User: The target is a universal stress protein from Halorubrum sp. SD690R: MSLVVPFDDSALAKAALVRARQFDRVLNEGVRVVSVIPTQNIRYARERGWLGENEPFDGSQIVQSLRASALKLAPDAQFEYFVTRRSASSGTIAKQIRRFARDNDATIVFIGSKNAGRFAHALTVGSSVASGKKYDTMIITQPHLPEIRTLEQLDPSEEISGDQ

The starting binder is a nanobody, numbered sequentially rather than by an antibody scheme: QVQLVESGGGLVRPGGSLRLSCAASGSIDSLIMMGWYRQAPGKQRELVARIAVGLPPDYADSVKGRFTISRDNAKNAVYLQMNSLKPEDTAVYYCNAQEDDEDGDQYWGQGTQVTVSS

In silico complex, binder last:
């Protein structure tokens, strides 16, 4: 079982990773981060901030940067990446992510997307992953999450039976 | 369909070397990524090294400088040269490949045991 986070280093993907880490404190399933890289696609990489304006495509540096950013937010997470053709569609990318979620027995996939709640724009990677079966999906639409209250304010005599 | 067969595992002393081989059947020109994973008893499978079209080889931090992945298109094979082996490298090593197609299908070998013991 695992908590799966598609990750492109966007603010929303970062927020999704933080939320997955918070859920992992309770679920203890482990966080798995997955990035999909269209090889040699300079435009795609620049749009995501993986490359500077005049930098050539450097897949090793891209992978290292994505891994470093993910592990900075979730040090105990496992990071995985896959490559696709330069011209891969969002559907192809989403299929890679859905397969990864299935192969890792995902219980929840945490997706950072402003567009996932807008059906008129349902052909994004995030919305295609959210249509997957065999896992629940949590959509993160805000880059700054409210602090999640803990159970620390509970009276110890009110412990949940069998939990913990 | 791609079929992967690993070989070259064995027992070696610390500081020794092994060369793992993975023979792919089918059209190897359709593979966009090949690599090696390992799994020690009681542990999760982890990436060791991979090589993908258009990217330089990628290595786990624990093996950088000691392991080298290479691909021989003429032989339809991928190799892992493992030098300066440590007891922590003891695991079953699996070859992995990803198709260059719309589905991005992945294939796994049966695994080859590597044992590093003092």
């Amino acid at each position: 079982m695992s908590l799966v986070v598609p990750f492109d280093d966007s603010a929303l993907a970062k927020a999704a990773l933080v939320r997955a880490r918070q859920f992992d404190r309770v679920l203890n399933e482990g966080v798995r981060v997955v990035s999909v890289i269209p090889t040699q696609n300079i435009r795609y990489a620049r749009e995501r901030g993986w490359l500077g304006e005049n930098e050539p495509f450097d897949g090793s540096q891209i992978v290292q940067s994505l891994r470093a950013s993910a592990l900075k937010l979730a040090p105990d997470a496992q990071f995985e990446y896959f490559v696709t053709r330069r011209s891969a569609s969002s559907g192809t990318i989403a299929k890679q992510i859905r397969r990864f979620a299935r192969d890792n027995d995902a219980t929840i996939v945490f997706i950072g997307s402003k567009n996932a709640g807008r059906f008129a724009h349902a052909l994004t990677v995030g919305s295609s992953v959210a249509s997957g079966k065999k896992y629940d999906t949590m959509i993160i639409t805000q880059p700054h999450l409210p602090e999640i209250r803990t159970l620390e304010q509970l009276d110890p005599s009110e412990e949940i039976s069998g939990d913990q | 369909q791609v079929q992967l067969v690993e070989s070259g595992g064995g027992l070696v002393r610390p500081g020794g070397s092994l060369r793992l081989s993975c023979a792919a059947s089918g059209s190897i020109d359709s593979l966009i990524m090949m690599g090696w994973y390992r799994q020690a008893p009681g542990k999760q499978r982890e990436l060791v090294a991979r090589i993908a079209v258009g990217l330089p080889p990628d290595y786990a931090d624990s093996v950088k400088g000691r392991f080298t992945i290479s691909r021989d298109n003429a032989k339809n094979a991928v190799y892992l040269q493992m030098n300066s082996l440590k007891p922590e490298d003891t695991a079953v090593y699996y070859c992995n490949a990803q198709e260059d197609d719309e589905d991005g299908d992945q294939y796994w070998g049966q695994g080859t045991q590597v044992t590093v013991s003092s």

How does it sit?

Model: Its CDR2 lies against target Y81, V83 and the T39 loop, with I32 of CDR1 alongside. Its acidic CDR3 meets target R85, K95 and R99. All structures and binding changes here are computed, with no measurement to confirm them.

User: Binder D100 and D105 form salt bridges with target R85 and R99, respectively. Is the predicted effect of D100Y with D105T on affinity positive, negative, or null?

Model: Negative. The mutant cannot be placed reliably on the target. Losing acidic partners for both arginines is a plausible cause, though neither edit can be blamed alone.

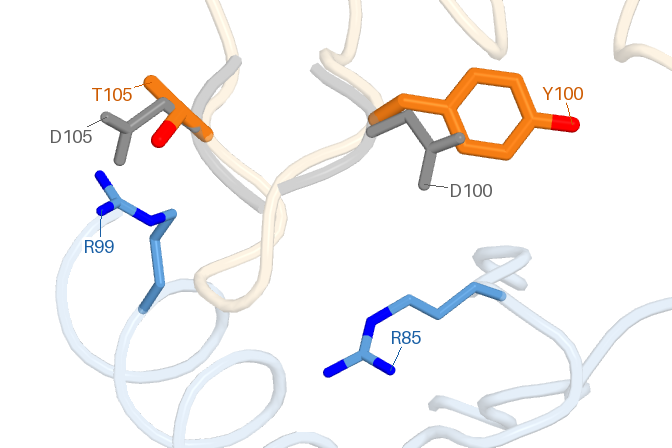
D100Y and D105T with target R85 and R99, showing old side chains in gray, new ones in orange and target residues in blue. Dashes in these pictures mark polar contacts in a single prediction; the text counts only contacts that most of the models share.

User: The backbone of binder G54 hydrogen-bonds to target Q40. Tell me plainly whether G54W helps or harms predicted binding.

Model: It harms predicted binding, and no dependable arrangement emerges. Glycine allows tight turns and close approach, so this loop may have no room for tryptophan.

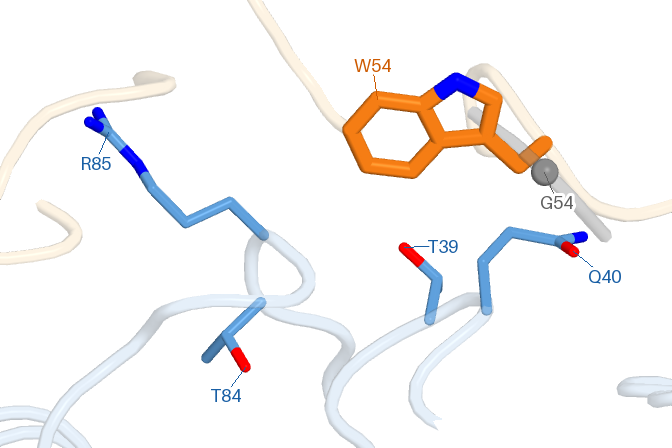
G54W with target T39, Q40, T84 and R85.

User: Binder I32 rests against target V83, T84 and R85, while G54 meets target Q40. Would the I32T, G54S mutant be expected to bind less well than the running best?

Model: Yes, weaker binding is predicted. Its placement is uncertain. Threonine offers less hydrophobic surface and serine restricts the turn, so either could contribute.

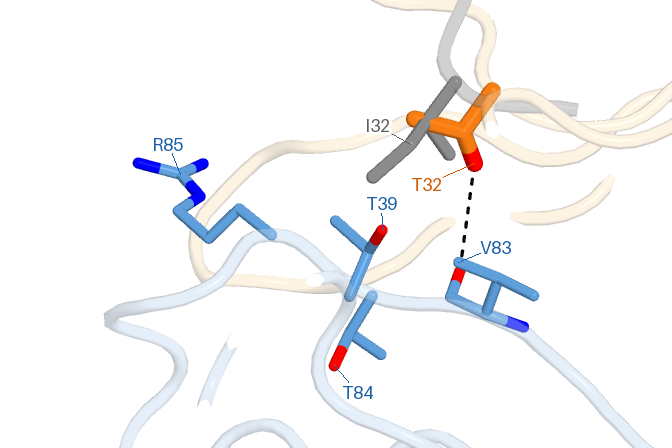
I32T with target T39, V83, T84 and R85.

User: Binder E102 only grazes target T92 and K95. True or false: E102L is predicted to strengthen binding.

Model: False; predicted binding gets weaker, with no trustworthy bound structure. The faint original contacts don't explain this, although negative charge may suit such a basic patch.

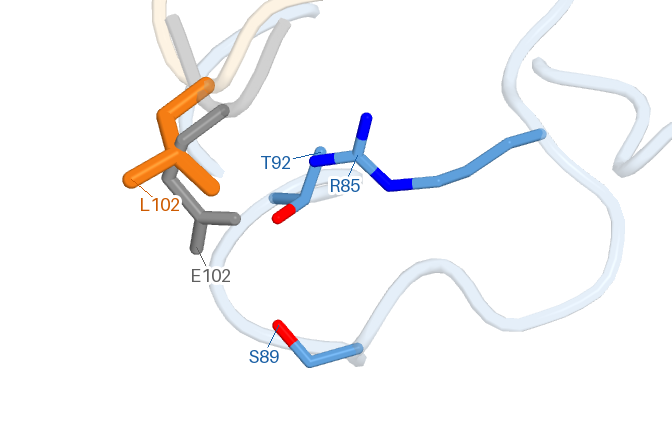
E102L with target R85, S89 and T92.

User: Binder D58 lies against target Y81 and hydrogen-bonds to it, and binder G104 bonds through its backbone to target R99. Does D58E with G104N do anything to binding at all?

Model: Yes, the pair is predicted to weaken it. The new contacts are unresolved. The longer glutamate might misalign the tyrosine bond, or asparagine might fit poorly.

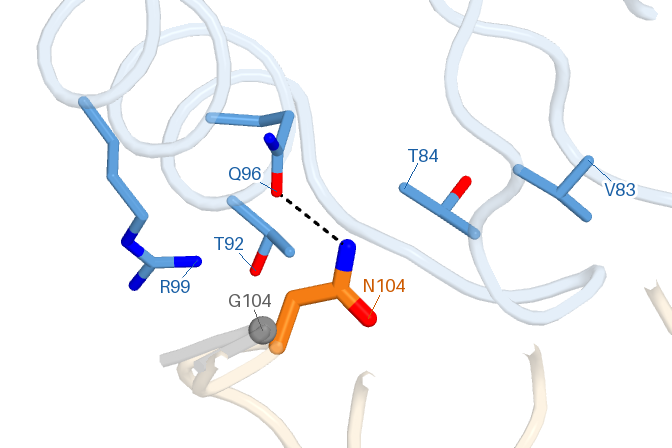
G104N with target V83, T84, T92, Q96 and R99.

User: I32V shortens the binder side chain lying against target V83, T84 and R85. Is the expected effect on affinity positive, negative, or null?

Model: Negative, and the binder's position becomes unclear. Valine keeps the branching and hydrophobicity, which suggests that isoleucine's extra reach matters.

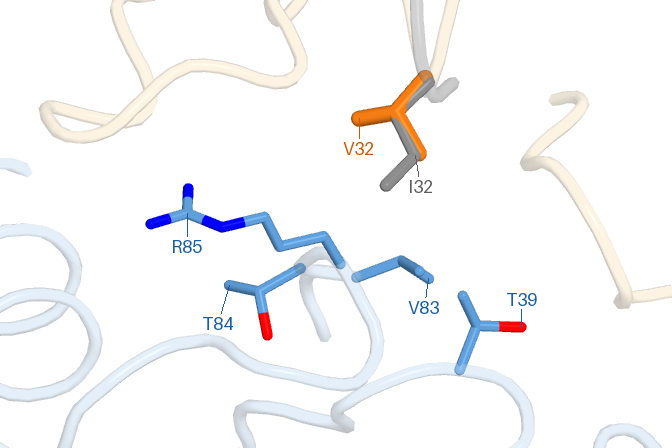
I32V with target T39, V83, T84 and R85.

User: I32H offers a ring to that same target patch. Plainly, does it help or harm?

Model: It harms modelled binding, again without a reliable placement. Flat, polar histidine probably replaces isoleucine poorly. All the edits here are consistent with a need for both its shape and its hydrophobicity.

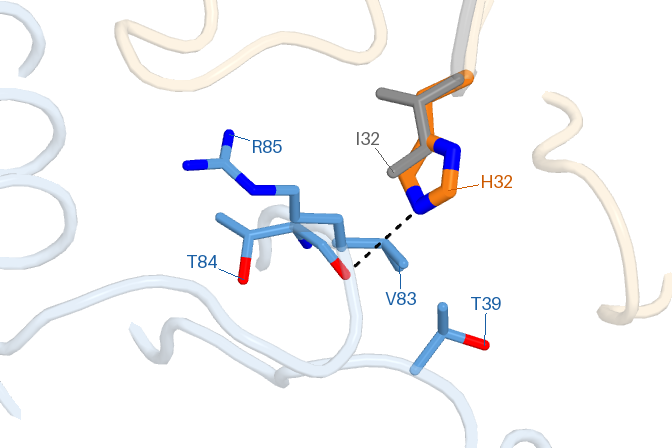
I32H with target T39, V83, T84 and R85.

User: Binder D103 forms a salt bridge with target K95, and its backbone bonds to target R99. Would the D103Y mutant be expected to bind less well?

Model: Yes, weaker binding is expected, so the starting design remains the running best. How the mutant sits is uncertain, but bulky, neutral tyrosine presumably cannot make up for the lost charge pairing.

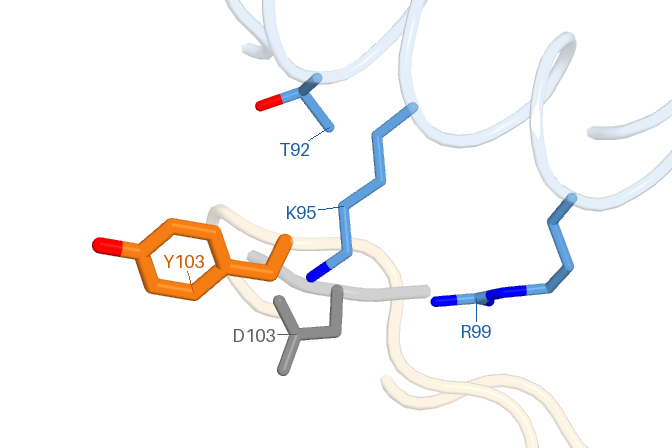
D103Y with target T92, K95 and R99.

User: Binder L55 nestles among target T39, F57, G59 and V83. True or false: L55F is predicted to strengthen binding.

Model: True, predicted binding improves, and this becomes the running best. F55 keeps target F57, G59 and V83 and reaches I37, V63 and Y81, probably filling a hydrophobic pocket more completely. Elsewhere, binder E102 gains hydrogen bonds to target S89 and T92, while binder Y37 and Q44 lose theirs to target E80 and Q78.

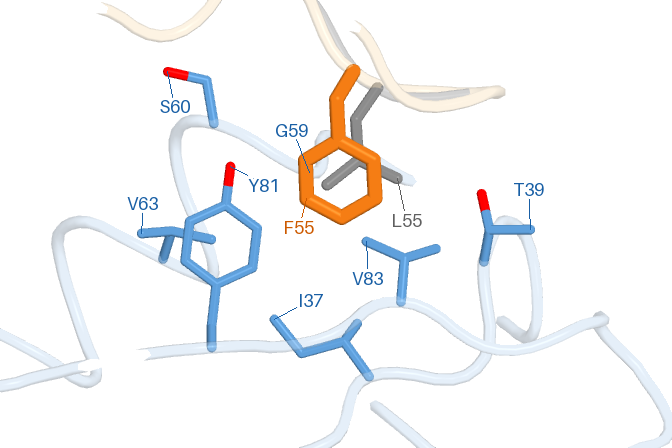
L55F with target I37, T39, G59, S60, V63, Y81 and V83.

User: Binder V53 hydrogen-bonds through its backbone to target T39. Does V53R do anything to binding at all?

Model: Not really, it's predicted to be about neutral and is not carried forward. R53 merely brushes target T39. Binder M33 and R50 gain contact with target F82 and E80, while binder D58 loses its bond to target Y81, so the changes may cancel.

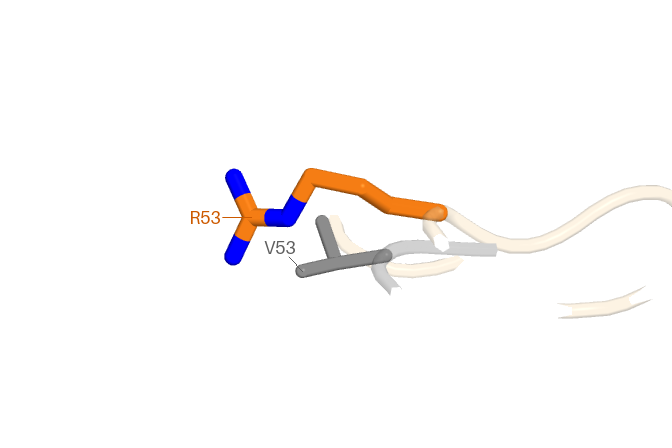
V53R, with no target residue near enough to draw.

User: Binder D101 hardly reaches target R85, and binder G104 has its backbone bond to target R99. Is the predicted effect of D101N with G104T positive, negative, or null?

Model: Positive, and both join L55F in the running best. N101 remains peripheral, while T104 keeps the backbone bond and adds side-chain hydrogen bonds to target Q96 and R99. Binder M33 also meets target F82, and binder Y37 and Q44 bond to target E80 and R32. Threonine's hydroxyl plausibly suits this polar patch, but neither edit is tested alone.

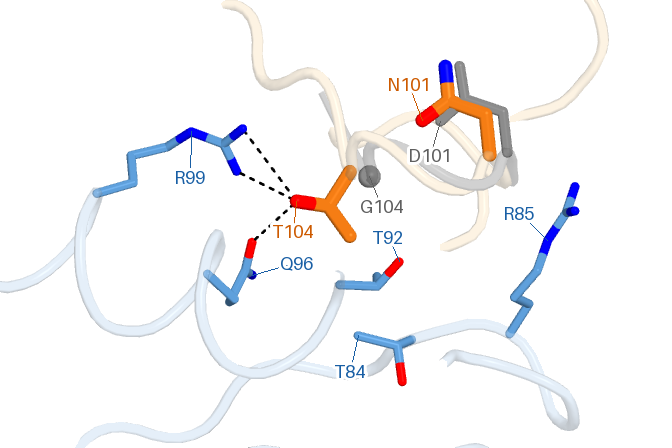
G104T and D101N with target T84, R85, T92, Q96 and R99.

User: Binder G54 now just skims target T39, Q40, F57 and G59. Would G54S by itself be expected to weaken binding relative to the running best?

Model: Yes, weaker binding is predicted. Serine touches and hydrogen-bonds to target Q40, but binder V53 and D58 lose their bonds to target T39 and Y81, and binder E102 loses a salt bridge to target R85. As with tryptophan, adding a side chain may disturb how the loop sits.

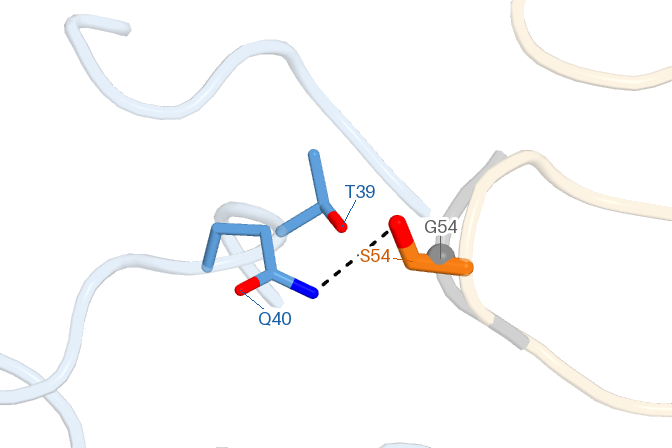
G54S with target T39 and Q40.

User: Binder F55 now contacts target I37, T39, F57, G59, V63, Y81 and V83. Tell me plainly whether F55W helps or harms.

Model: It harms predicted binding greatly. Tryptophan keeps those neighbours and hydrogen-bonds to target T39, and binder D100 gains packing against target R85. However, binder V53 loses its bond to target T39, and binder E102 its salt bridge to target R85. The larger ring may shift the binder, though the contacts don't fully explain so large a drop.

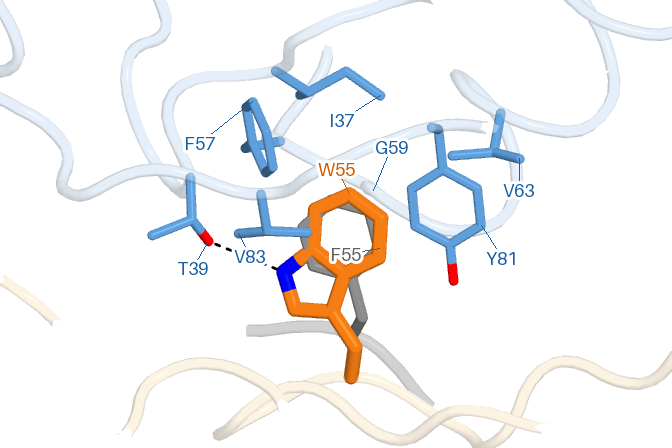
F55W with target I37, T39, F57, G59, V63, Y81 and V83.

User: Binder F55 occupies that pocket, while binder D100 holds target R85 by a salt bridge and a backbone bond. True or false: F55L with D100K is predicted to strengthen binding.

Model: False; predicted binding gets far weaker, and no credible placement emerges. Leucine probably underfills the pocket, and lysine may repel the arginine, but their shares cannot be separated.

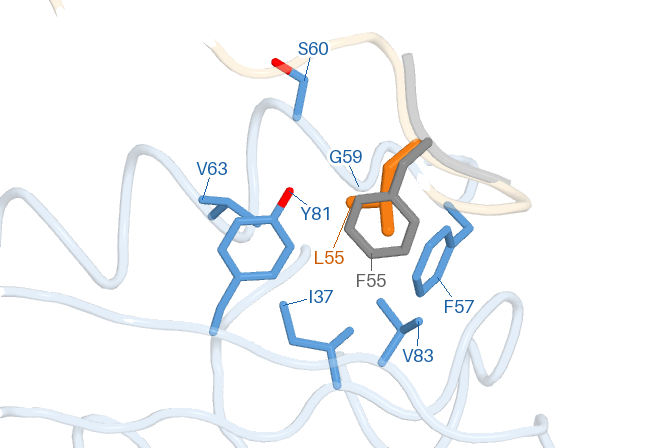
F55L with target I37, F57, G59, S60, V63, Y81 and V83.

User: Binder P56 leans on target S60. Does P56R do anything to binding at all?

Model: Yes, it is predicted to strengthen it, and the mutant becomes the running best. R56 still touches target S60, adds a backbone hydrogen bond to it, and forms a salt bridge with the target's D58. Arginine supplies a positive charge and a backbone NH that proline lacks, which likely explains the gain. Binder G54 also bonds backbone to backbone with target G59, and binder I32 meets target T39 as binder F55 leaves it. Binder M33 and Y37 lose their links to target F82 and E80.

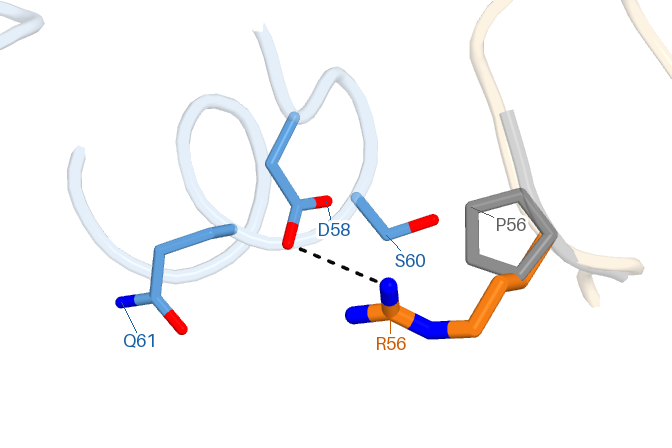
P56R with target D58, S60 and Q61.

User: Which design is best overall?

Model: The one carrying L55F, P56R, D101N and G104T. It is predicted to bind far better than the start, with a confidently modelled interface: QVQLVESGGGLVRPGGSLRLSCAASGSIDSLIMMGWYRQAPGKQRELVARIAVGFRPDYADSVKGRFTISRDNAKNAVYLQMNSLKPEDTAVYYCNAQEDNEDTDQYWGQGTQVTVSS

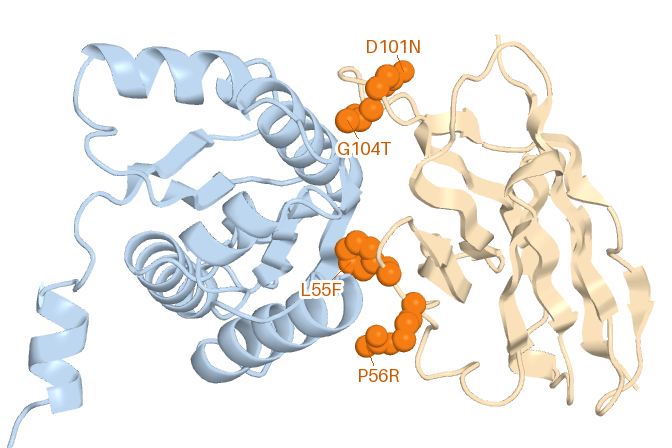
The final complex, with the target pale blue, the binder pale orange and side chains that differ from the start as orange spheres.

User: What does this target want from a binder?

Model: The predictions favor closely fitted hydrophobic side chains: phenylalanine at binder position 55, in the pocket lined by target I37, V63, Y81 and V83, and isoleucine at 32, against target V83 to R85. Nearby they favor glycine at binder 54 and arginine at 56, facing the target's D58. Binder R50 and D58 hold target E80 and Y81, though R50 is never varied.

In CDR3, they favor acids at 100, 102 and 103 facing target R85 and K95. Threonine at 104, beside target Q96 and R99, is supported only together with D101N.

They disfavor replacing those acids, adding a side chain at 54, shortening I32 or making it polar, and using leucine or tryptophan at 55. An added hydrogen bond is no gain in predicted binding if the surrounding fit suffers.